The binder covers a surface of adenylyl-sulfate kinase where helices and loops set hydrophobic side chains among charged and polar ones.

Target sequence: MIMKSSNVVWHKSTVTRQNRQEQNGHLSTILWFTGLSGAGKSTLAHTVEDALSKMNCRTFVIDGDNIRHGLCADLGFSSEDRVENIRRIGEVAKLFTEAGIIVLSAFISPFRADRDRVRELVPEGDFIEIYCQASLEVCEERDVKGLYKKARSGEIPNFTGISSPYEPPEEPEIIVKTGEDSLEVCAQQVIEFLQERGIVQPTSA

Starting minibinder, 73 residues: MKKYTTEELVELAEREYGLEEYIEDMKDFLYDIDLMEIVYNIVDILQAEGVDVTDETADALMEYLEELWEKYR

Every structure and binding outcome here is computed rather than measured. Each variant is built on, and compared with, the best design so far, called the reference. Mutated positions always belong to the binder.

At the start, the binder's third helix lays M36, V39 and Y40 against target F77, while its E37 pairs with target K41.

Does predicted binding rise after Y to Q at position 17, D to Q at position 32 and A to Y at position 58?

Result: No, it falls sharply. In the reference, binder Y17 grazes target L147, binder D32 hydrogen-bonds to target S42 and T43, and binder A58 rests on target F77. The variant cannot be placed reliably, so its contacts offer no explanation.

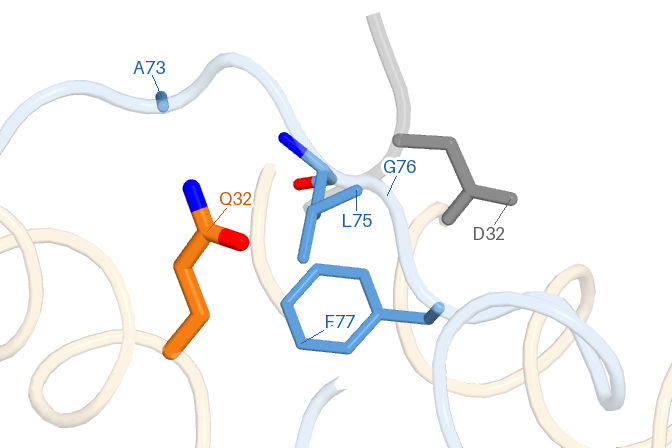
D to Q at position 32, old binder overlaid on the new pose, with the old side chain gray, the new orange, and target A73, L75, G76 and F77 blue. These views use one predicted model apiece and draw its polar contacts as dashes; the discussion ignores those that don't recur across predictions.

Is modelled binding better after Y to F at position 17, D to S at position 32 and M to F at position 62, or not?

Result: Far better, and this becomes the reference. The pose shifts, and F17 in the binder's first helix settles against target V144 and Y148. Binder loop residue S32 hydrogen-bonds to target S42 and H46, while F62 in the fourth helix trades target F77 for D65, keeping R68. Shedding a hydroxyl may suit position 17's nonpolar neighbors, but no mutation earns the credit alone.

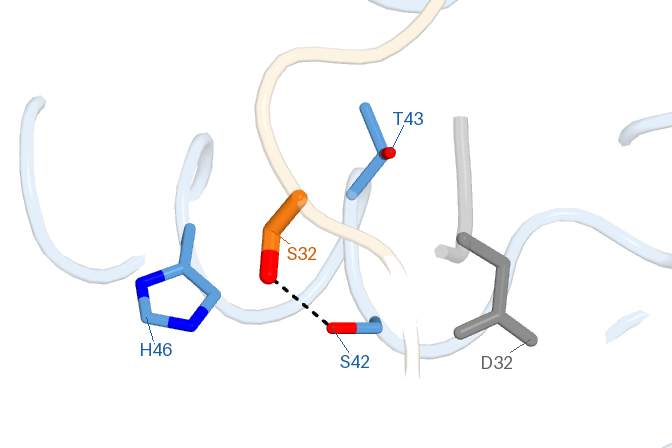
D to S at position 32 near target S42, T43 and H46, old binder overlaid on the new pose.

In which direction do F to E at position 29, I to T at position 42, A to G at position 58 and W to K at position 69 push predicted binding?

Result: Slightly upward, and all four carry forward. Position 29 still lacks a steady partner, 42 leaves target V144, 58 loosens from target F77, and 69 brushes target D65. The pose shifts, adding a salt bridge from binder E16 to target K150 that may offset the lost packing.

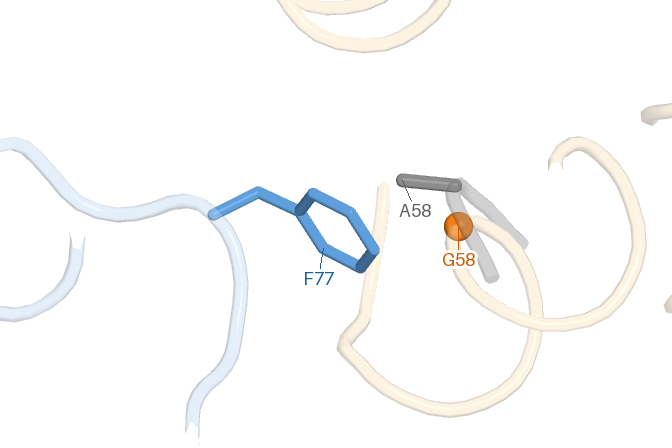
A to G at position 58 beside target F77.

True or false: L to Y at position 35, D to E at position 44 and E to R at position 66 change computed binding very little?

Result: False; it deteriorates greatly. Positions 44 and 66 keep their bonds to target R82 and H69, respectively. Position 35, however, loses its backbone hydrogen bond and close packing with target D65, suggesting that tyrosine fits poorly there.

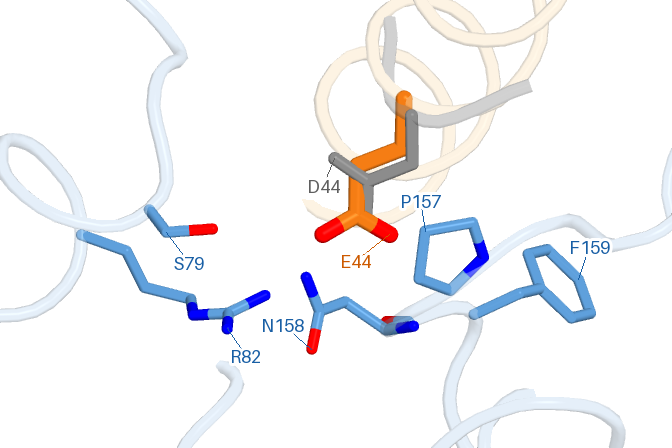
D to E at position 44 near target R82 and N158.

With F to Y at position 17 and F to M at position 62, is predicted binding better, worse or the same?

Result: Worse. Restoring these starting residues costs position 17 its contact with target G146, and position 62 its contact with target R68. Binder M36 also leaves target F77. Thinner packing is a plausible cause.

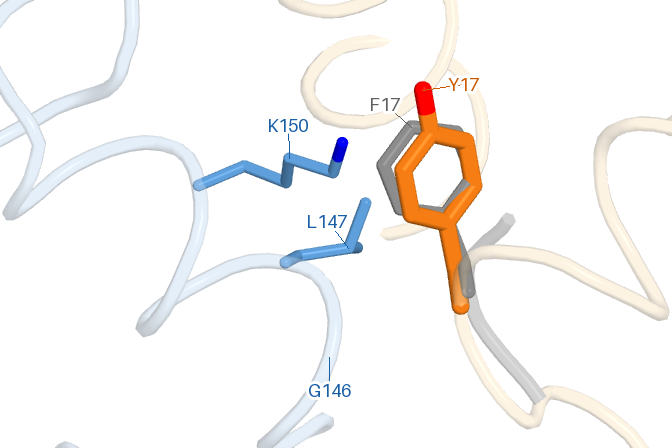
F to Y at position 17 near target G146, L147 and K150.

Does modelled binding rise after Y to L at position 22, M to W at position 36, A to F at position 48 and E to N at position 66?

Result: No, it drops steeply. Although binder F48 reaches more of the target, position 22 loses target D143, and 66 its hydrogen bond to target H69. Positions 35 and 36 both lose backbone hydrogen bonds to target D65, perhaps because the bulky tryptophan displaces them.

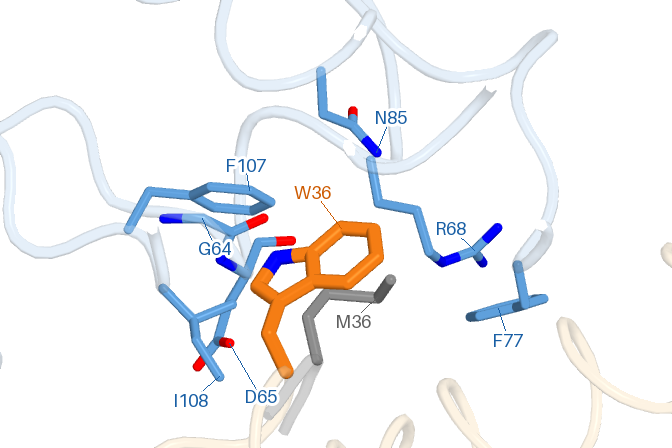
M to W at position 36 near target G64, D65, R68, F77 and F107.

Is predicted binding better after I to M at position 45, T to F at position 54 and F to Y at position 62, or not?

Result: It is far worse. In the reference, binder I45 nestles among target L147, K150, I156 and F159, binder T54 skims target F77, and binder F62 lies against target D65 and R68. No dependable pose emerges for the variant, leaving the cause open.

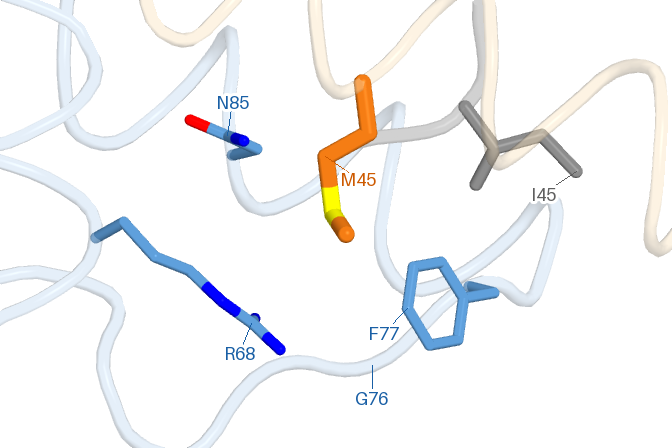
I to M at position 45 with target R68, G76, F77 and N85, old binder overlaid on the new pose.

Which way do I to F at position 38, A to V at position 48 and F to I at position 62 push computed binding?

Result: Downward. Position 38 moves from target V144 to L147, 48 adds target P157, and 62 swaps target D65 for F77. Binder F17 and Y22 lose packing, so the new ring may be crowding them.

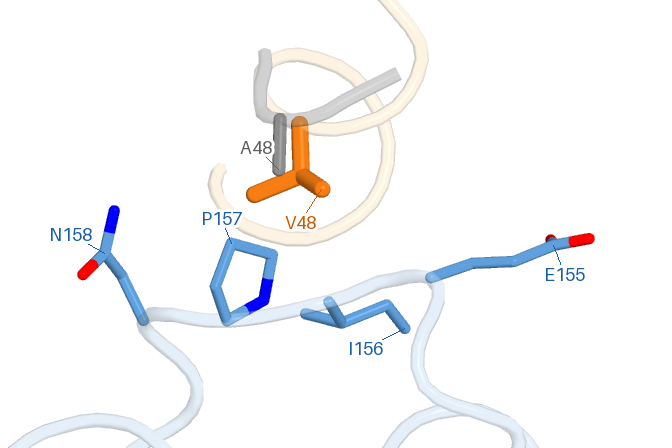
A to V at position 48 near target I156 and P157.

True or false: T to S at position 42, I to V at position 45 and F to M at position 62 hardly change predicted binding?

Result: True, and the reference stays. Position 42 still grazes target L147, while the shorter binder V45 loses target F159 but keeps its other partners. Position 62 loses target R68, so that contact appears dispensable here.

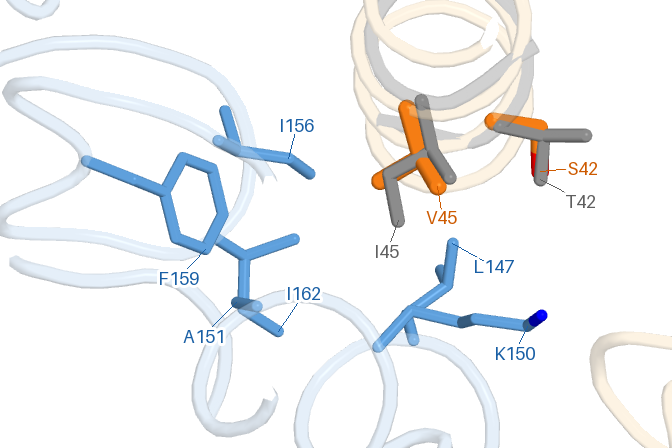
I to V at position 45 and T to S at position 42 near target L147, K150, I156 and F159.

Is modelled binding better, worse or the same with T to S at position 6, D to S at position 59, L to I at position 61 and F to M at position 62?

Result: Worse. Positions 6 and 61 make no lasting target contact, and 62 keeps its partners. Position 59 leaves target F77 and exchanges its salt bridge to target R68 for a hydrogen bond, suggesting that its negative charge matters.

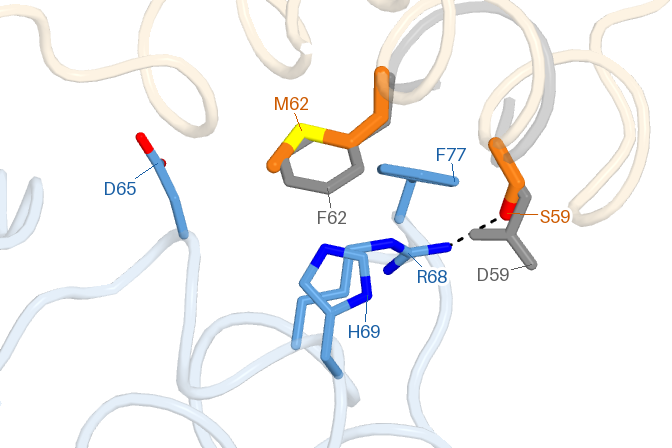
F to M at position 62 and D to S at position 59 near target D65, R68 and F77.

Does predicted binding rise after Y to F at position 22, M to E at position 36, A to K at position 48 and F to M at position 62?

Result: No, it falls a long way. In a different pose, position 22 changes partners, 48 loses target I156, and 62 makes only glancing contact. Binder E36 pairs with target R68 but loses target F107; burying a charge beside aromatic rings may cost more than the salt bridge repays.

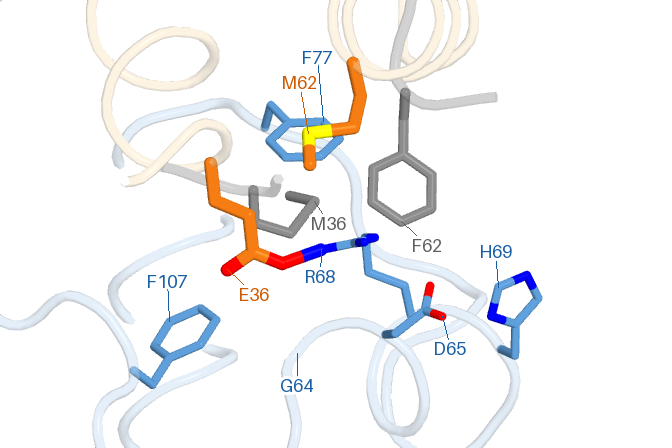
M to E at position 36 and F to M at position 62 near target R68, F77 and F107.

Is computed binding better after V to I at position 43 and T to N at position 57, or not?

Result: Better, yes, and this becomes the reference. Isoleucine's extra carbon lets position 43 rest on target F77, which valine only skims. Position 57 has no steady partner either way, but nearby binder D55 gains contact with target G76 and a hydrogen bond to target F77's backbone. Either mutation could contribute.

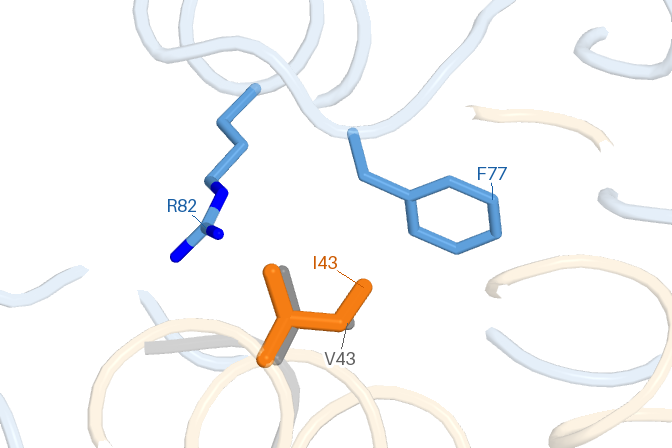
V to I at position 43 near target F77 and R82.

In which direction do E to K at position 11, I to V at position 43 and D to E at position 59 push predicted binding?

Result: Hardly anywhere; the reference stays. Position 11 remains off the interface, and binder E59 preserves the salt bridge to target R68. Position 43 loses target F77, so isoleucine seems inessential in this combination.

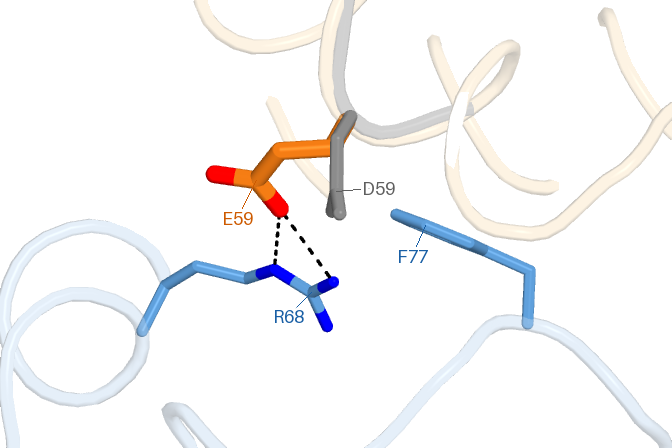
D to E at position 59 near target R68 and F77.

True or false: D to S at position 34 and Q to E at position 47 change modelled binding very little?

Result: True, so neither is kept. Serine removes a negative charge close to target D65, and position 47 has no steady partner before or after. Any relief may be offset as binder E16 loses its salt bridge to target K150.

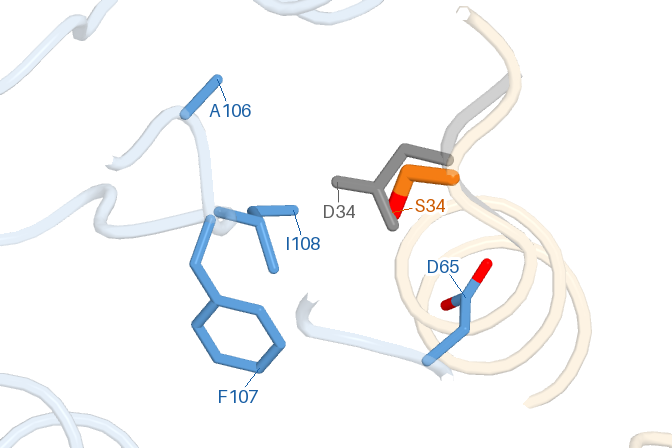
D to S at position 34 near target D65 and F107.

With M to L at position 36 and T to S at position 42, is predicted binding better, worse or the same?

Result: About the same, and the reference stands. Binder L36 loses target R68 but keeps the backbone hydrogen bond to target D65 and the packing against target F77 and F107, apparently filling methionine's hydrophobic role. Position 42 still brushes target L147.

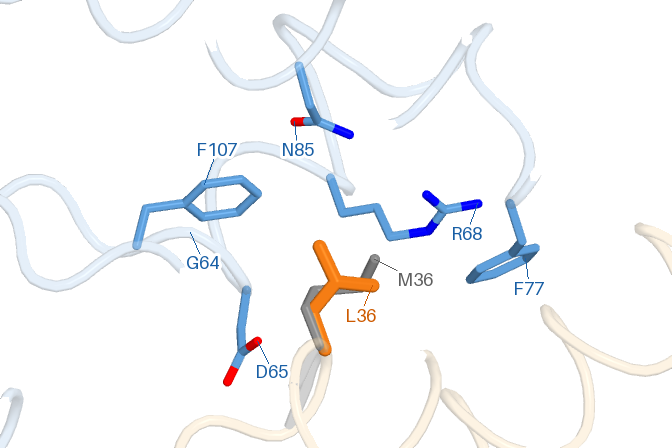
M to L at position 36 near target D65, R68, F77 and F107.

Does computed binding rise after I to V at position 45 and D to N at position 55?

Result: No, it stays roughly flat, and neither is kept. Position 45 moves from target L147 and I156 to N158 and F159. Binder N55 keeps the hydrogen bond to target F77, shedding both contact with target G76 and repulsion from target D81. Gains and losses may cancel.

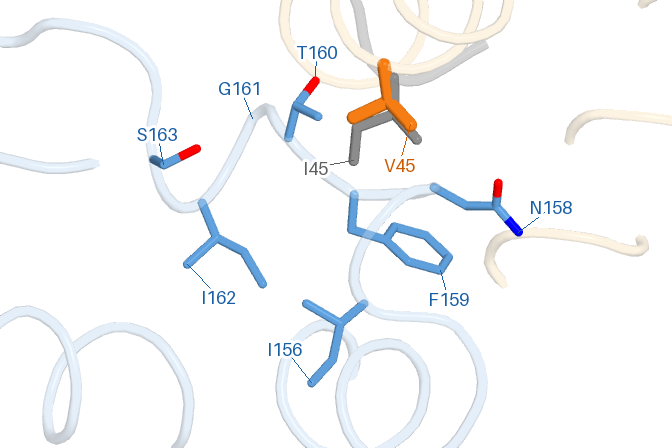
I to V at position 45 near target I156, N158 and F159.

The best design overall carries F17, E29, S32, T42, I43, N57, G58, F62 and K69, and is predicted to bind far better than the start, with a confidently modelled interface.

Its sequence: MKKYTTEELVELAEREFGLEEYIEDMKDELYSIDLMEIVYNTIDILQAEGVDVTDENGDALFEYLEELKEKYR

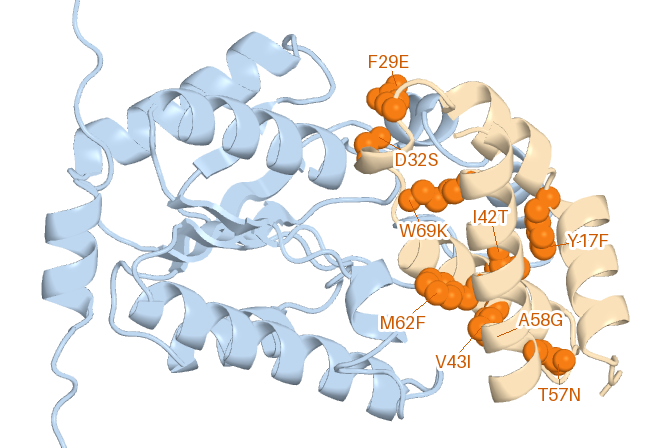
The final complex, target pale blue and binder pale orange, with side chains that differ from the start as orange spheres.

What, then, does this target want? The predictions favor a hydrophobic third helix, with binder M36, V39, Y40 and I43 around target F77, and I45 and A48 against target I156. Leucine appears acceptable at 36, as does valine at 43 or 45. They also favor phenylalanines at 17 and 62 with a small polar serine at 32, though these are supported only in combination.

Around that core, the preferred models keep backbone hydrogen bonds from positions 35 and 36 to target D65, and acidic side chains at 37, 44 and 59 facing target K41, R82 and R68, respectively. With the caution that mutations come in groups, the predictions argue against large rings at 35, 36 or 38, charges at 36 or 48, and losing the acid at 59.